Nanobody replacements against cytochrome c oxidase assembly factor 6

The target was cytochrome c oxidase assembly factor 6 from Sphaeropleales.

Target sequence: MSSEKATTRSGRAVCYSARDAFYQCLRECGLLEVKGDIPSKCKQLRAKFESACLPSWVKHFDELQSKRARELKTQYAAINSKATTAAGNLAGAAQK

Starting nanobody, numbered sequentially along its chain: EVQLVESGGGLVQAGGSLRLSCVASGIIIGDYVFAWYRQPPGNERDWVATIEDDTTKYADSVKGRFTVSRDNAKNTLYLQMNSLEPEDTATYYCWDMARNIWGQGTLVTVSS

Co-folded model of the target and the binder:
């Protein structure tokens, strides 16, 4: 797939759909980011994500997931240190 | 040939503001996806913001302080940076995501 087709409005929609499906699969497996081996149930979705998006975009989105994972860990630690009024609703928020 | 050139970096006090520019040649900015990244000294590049069509998205660390905009007549992408903090010190890069082209970067140093 040429880079121009993959970055058209319709091509981007396909990329984003495959991206979201893969990261949702990771969340269902209890994972916030790509580290080490991809769970077997998510491997086909990873392949589809990698085929639908430019390689540089796949790297970009993986980096965003890792950044979000670190931010969530820091946020959770801060809430716990301020005692028990923590907003338990941070879990399960849609990725953006 | 496609080329991106960042400018507007410099030394600024914490709490100050800077506006970075990314001037494109060989393309028309309005039809493509662009991002700002920054690389703090001795660290990996870190995503700052993305503009896709009229939609902007920001890293949590810069939300409310940084704004991306574009001026199609000048073929220029902007990053307005307000309430700057020392941790914003970095070389800032503009990235044409569709063509995987990066600018040379512009250095921002925020002193305490």
């Amino acid at each position: 797939m040429s880079s121009e087709k993959a970055t058209t409005r319709s091509g981007r929609a396909v990329c984003y759909s495959a991206r979201d499906a893969f990261y949702q699969c990771l969340r269902e497996c209890g994972l916030l980011e790509v580290k080490g081996d991809i769970p077997s149930k998510c491997k086909q979705l990873r392949a589809k994500f990698e085929s639908a998006c430019l390689p540089s975009w796949v790297k970009h989105f993986d980096e965003l997931q890792s950044k979000r994972a670190r931010e969530l860990k820091t946020q959770y630690a801060a809430i716990n240190s301020k005692a028990t009024t923590a907003a338990g609703n941070l879990a399960g928020a849609a990725q953006k | 040939e496609v080329q991106l050139v960042e400018s507007g970096g410099g030394l600024v006090q914490a709490g100050g503001s800077l506006r970075l520019s990314c001037v494109a040649s060989g393309i028309i900015i309005g039809d493509y996806v662009f991002a700002w990244y920054r690389q703090p000294p001795g660290n990996e590049r870190d995503w700052v913001a993305t503009i896709e069509d009229d939609t902007t998205k920001y890293a949590d660390s810069v939300k409310g302080r940084f704004t991306v905009s574009r001026d199609n007549a000048k073929n220029t992408l902007y990053l307005q940076m307000n309430s700057l903090e020392p941790e914003d010190t970095a070389t800032y890069y503009c990235w044409d995501m569709a063509r995987n082209i990066w600018g040379q970067g512009t250095l921002v140093t925020v002193s305490s």

All structures and outcomes described here were computed, and none was measured in an experiment.

The first mutant was A59D, in CDR2, where the alanine only grazed the target's K67. Predicted affinity for the A59D variant went up, and it became the incumbent, the design on which further replacements were made. The aspartate packed against K67 and formed a salt bridge with it. That pairing probably outweighed the nearby negative charge of target E71 and the loss of a bridge between binder D60 and target R68.

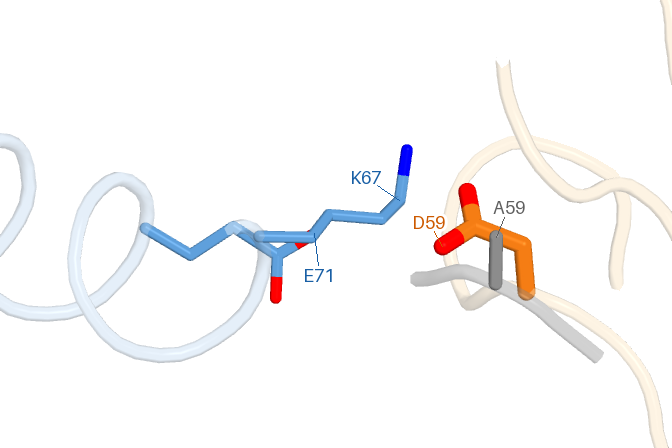
A59D with target K67 and E71, showing the old side chain in gray, the new one in orange and target residues in blue. Dashes in these pictures mark polar contacts in a single prediction; the text counts only contacts that most of the models share.

E52Y replaced a CDR2 glutamate that lay against target R12 and Y16, salt-bridging the first and hydrogen-bonding the second. The change was predicted to hurt binding badly. No reliable complex emerged, plausibly because a bulky, neutral ring could not supply the charge that paired with R12.

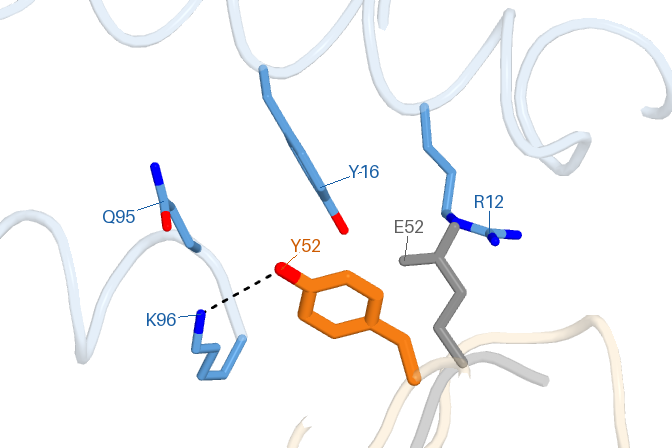
E52Y with target R12, Y16, Q95 and K96.

A98L/R99K altered CDR3, where A98 rested on target T7 and R99 had no lasting partner. The computed outcome was a gain in binding, and both replacements joined the incumbent. L98 reached target W57 as well as T7, and binder W95 also gained contact with W57, while K99 stayed unengaged. Fuller hydrophobic packing was a likely cause, although neither replacement was tested alone.

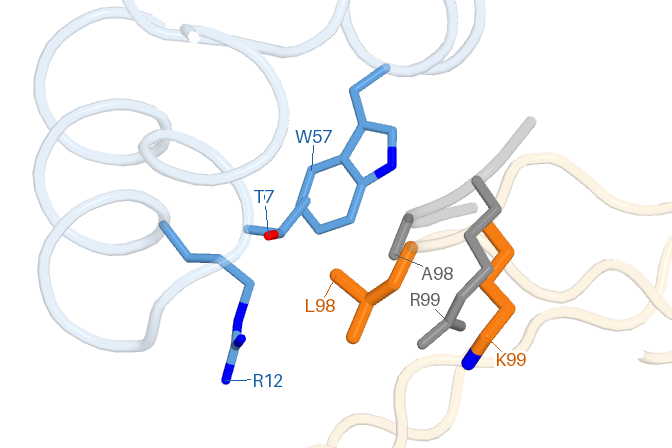
A98L/R99K with target T7, R12 and W57.

E52W/L98Y exchanged both the glutamate bonded to target R12 and Y16 and the leucine lying against target T7 and W57. Predicted affinity fell sharply. The mutant could not be placed on the target with confidence, and the lost charge or either large ring might have been responsible.

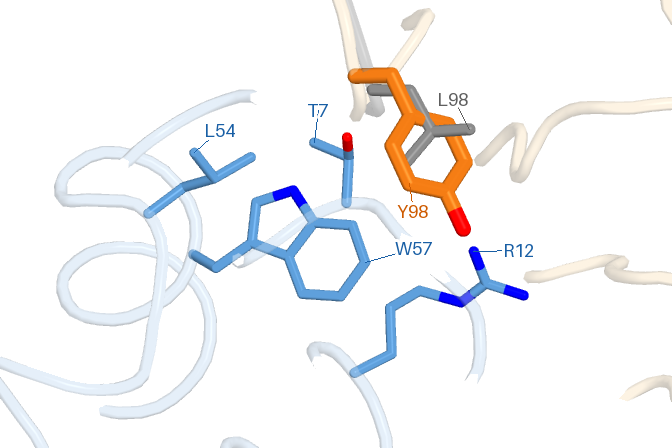
L98Y from E52W/L98Y, overlaid on the earlier pose, with target T7, R12, L54 and W57.

D59N/M97W changed the aspartate paired with target K67, along with a CDR3 methionine that met target W57 through packing and a backbone hydrogen bond. This change was predicted to hurt binding severely. The binding geometry was uncertain, so the effect of neutralizing position 59 could not be separated from that of enlarging position 97.

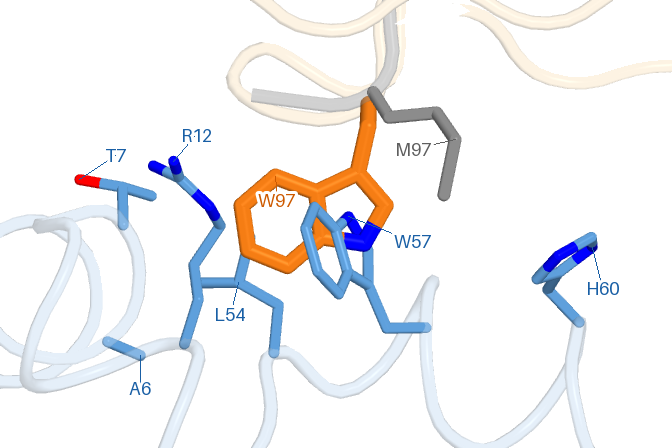
M97W from D59N/M97W, overlaid on the earlier pose, with target residues including L54, W57 and H60.

L98R put arginine in place of the leucine touching target T7 and W57. The modelled outcome was no real change in binding, and the incumbent kept leucine. R98 gave up W57 but still packed against T7, hydrogen-bonding to it and to the target backbone at E4 and T7. Binder D31 and M97 also gained contact with target R9 and H60, respectively. These additions may have offset the lost packing and the like charge of nearby target R12.

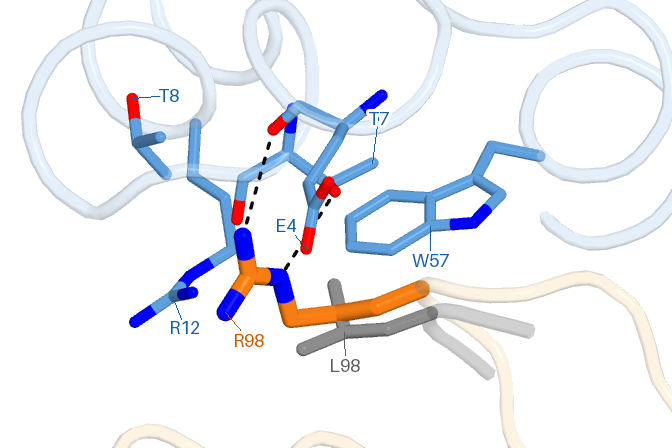
L98R with target E4, T7, T8, R12 and W57.

L98F introduced an aromatic ring at the same site, beside target T7 and W57. Predicted affinity dropped steeply. F98 touched both residues and also target R12, but binder D31 lost its packing and salt bridge with R12, and binder W95 lost W57. The rigid ring seemed to make its contacts at its neighbors' expense.

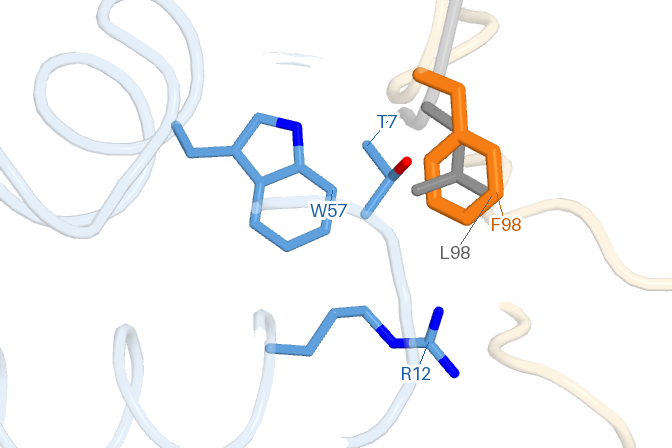
L98F with target T7, R12 and W57.

D53T replaced a CDR2 aspartate that formed a salt bridge with target R12. The change was computed to weaken binding greatly. There was no dependable structure to inspect, but threonine carries no charge, which suggested that R12 needed this acid even with binder E52 present.

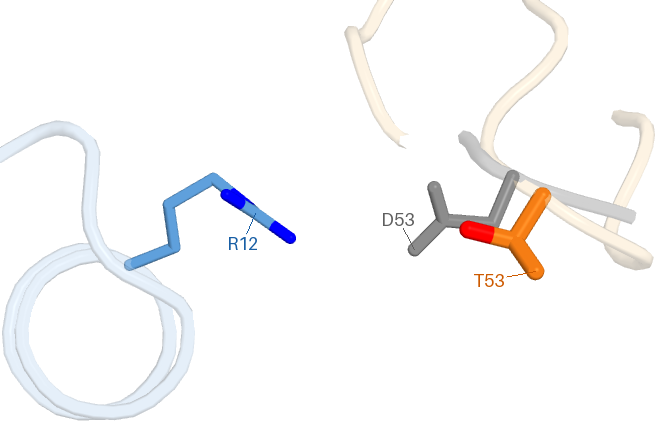
D53T, overlaid on the earlier pose, with target R12.

V33L/L98Y enlarged a CDR1 valine nestled against target R12 and W57, together with the leucine contacting target T7 and W57. The predicted outcome was a large loss of binding. L33 retained only W57, and Y98 only T7. The bigger side chains apparently fitted less well, though this mutant could not show how much each contributed.

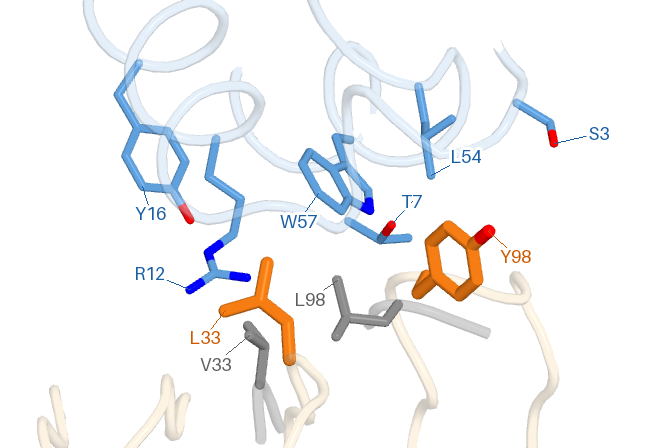
V33L/L98Y with target residues including T7, R12, Y16 and W57.

D59E lengthened the acid that bridged to target K67 near target E71. Predicted affinity stayed about the same, so aspartate remained in the incumbent. Glutamate preserved the bridge, packed against K67 and still lay close to E71. Charge appeared to matter more here than exact length.

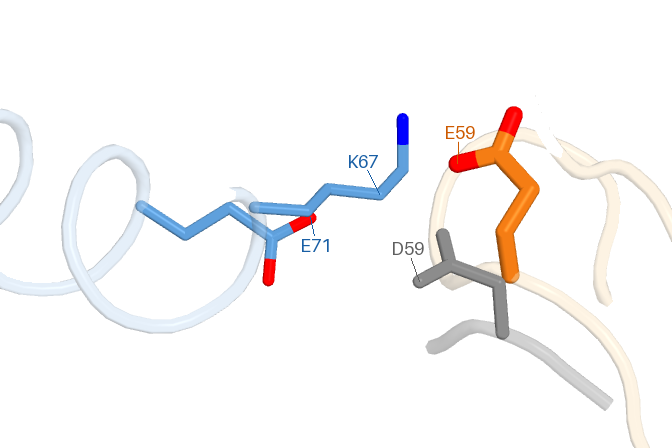
D59E with target K67 and E71.

D59Y swapped that same partner of target K67 for a neutral aromatic residue. The change was predicted to hurt binding considerably. Tyrosine lay against target K67 and E71 and hydrogen-bonded to E71, but the salt bridge was gone. The new contacts were probably a poor substitute for it, even with the like-charge pairing removed.

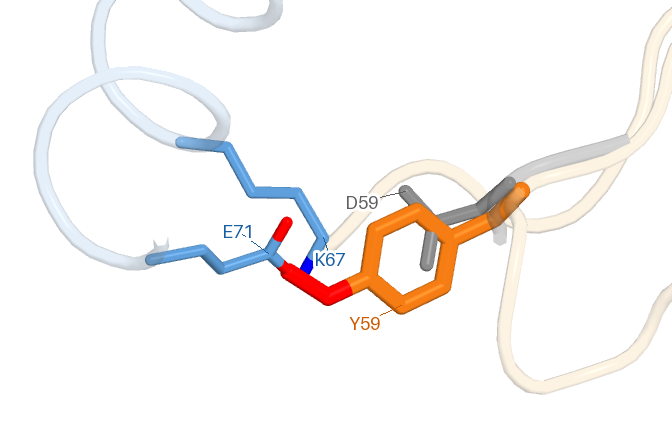
D59Y with target K67 and E71.

V33G/T50Y removed the valine side chain touching target R12 and W57 and enlarged a CDR2 threonine that just brushed target H60. The computed outcome was a heavy loss of binding. No trustworthy arrangement was found. Glycine might have left a cavity or loosened the loop, or tyrosine might have crowded the interface.

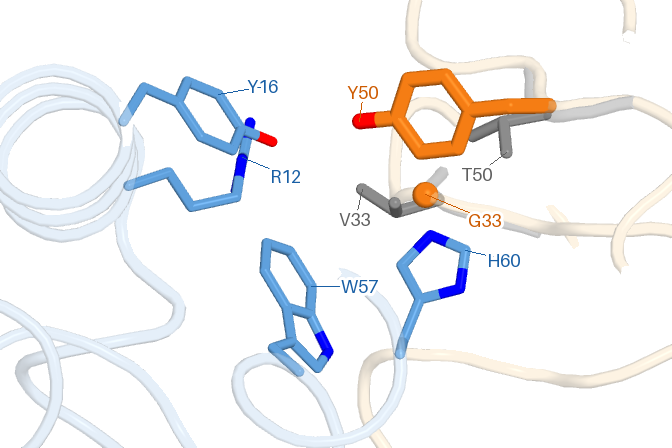
V33G/T50Y, overlaid on the earlier pose, with target R12, Y16, W57 and H60.

L98Y was then made alone, at the leucine packed against target T7 and W57. Predicted affinity went down markedly. Tyrosine made only glancing contact with target A6, L54 and W57, and binder W95 lost its hold on W57. As with phenylalanine, a ring seemed to fit poorly, which could have been enough to account for both earlier double mutants containing L98Y.

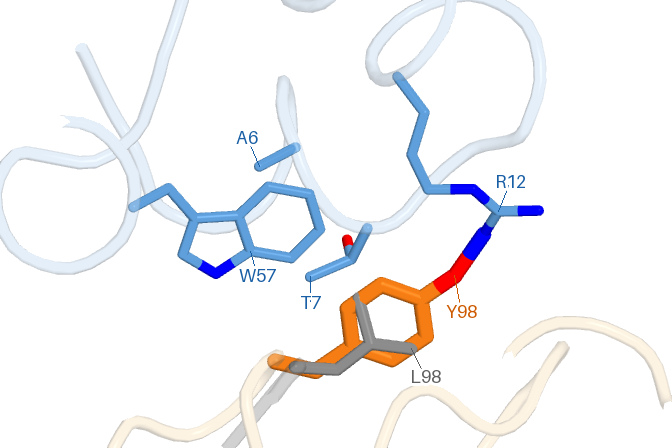
L98Y with target A6, T7, R12 and W57.

M97L replaced the methionine that leaned on target W57 and made a backbone hydrogen bond to it. The change was modelled as very harmful to binding. The complex was too uncertain for contacts to explain why. Both residues are hydrophobic, so perhaps the site required methionine's flexible, unbranched shape.

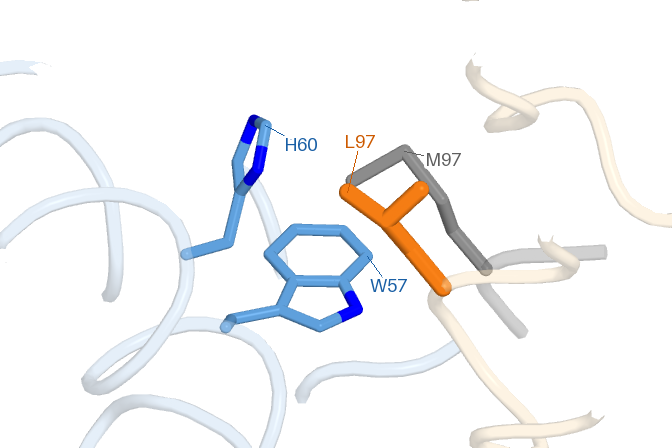
M97L with target W57 and H60.

D31N converted a CDR1 aspartate, which packed against target R12 and salt-bridged it, into the corresponding amide. The predicted outcome was a major loss of binding. The nanobody shifted on the target, and N31 only skimmed target R9 and R12. Because the two side chains are nearly the same size, the missing charge was the likeliest cause.

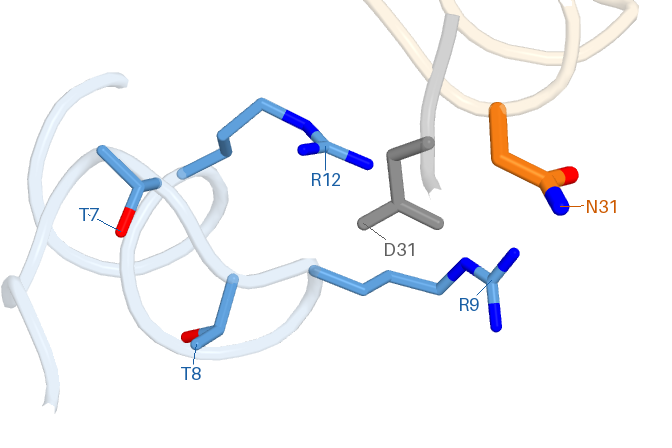
D31N with target T7, T8, R9 and R12.

L98D placed an acid where leucine met target T7 and W57. Predicted affinity fell a long way. D98 kept T7, lost W57 and formed a salt bridge with target R12, while binder D31 and D53 lost theirs. D31 also traded its packing on R12 for a backbone hydrogen bond, and binder M97 gained contact with target H60. The added acid appeared to compete with the arginine's existing partners.

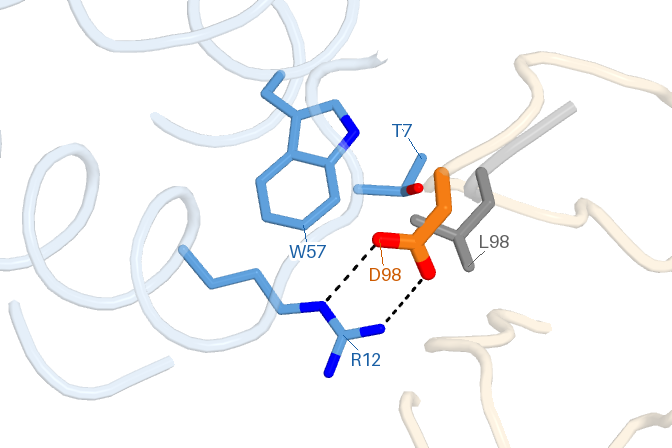
L98D with target T7, R12 and W57.

The best design overall was A59D/A98L/R99K, which had a confidently modelled interface and was predicted to bind far better than the starting nanobody.

Final sequence: EVQLVESGGGLVQAGGSLRLSCVASGIIIGDYVFAWYRQPPGNERDWVATIEDDTTKYDDSVKGRFTVSRDNAKNTLYLQMNSLEPEDTATYYCWDMLKNIWGQGTLVTVSS

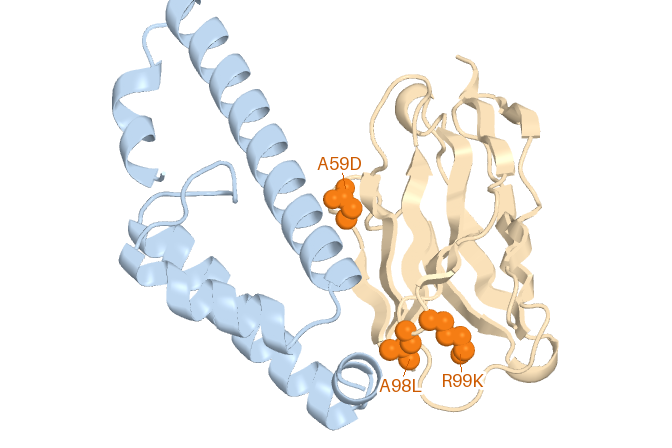
The final complex, with the target pale blue, the binder pale orange and the side chains of A59D/A98L/R99K as orange spheres.

Taken together, the predictions favored acids facing the target's basic residues and closely fitted hydrophobic side chains around its W57. Binder D31, E52 and D53 surrounded target R12, with E52 also bonding to target Y16. At binder position 59, either aspartate or glutamate suited target K67. Binder V33, W95, M97 and L98 covered W57, with methionine preferred at 97 and a flexible, nonaromatic chain, leucine or arginine, at 98. Framework residues Y37, R45, D46 and W47 engaged the target helix from H60 to K67, although they, like W95, were never varied.

The predictions argued against removing the acids at binder positions 31, 52, 53 and 59, placing rings at 52, 59 or 98, introducing leucine at 97, or adding an acid at 98. They favored new contacts that left the network around target R12 and W57 intact.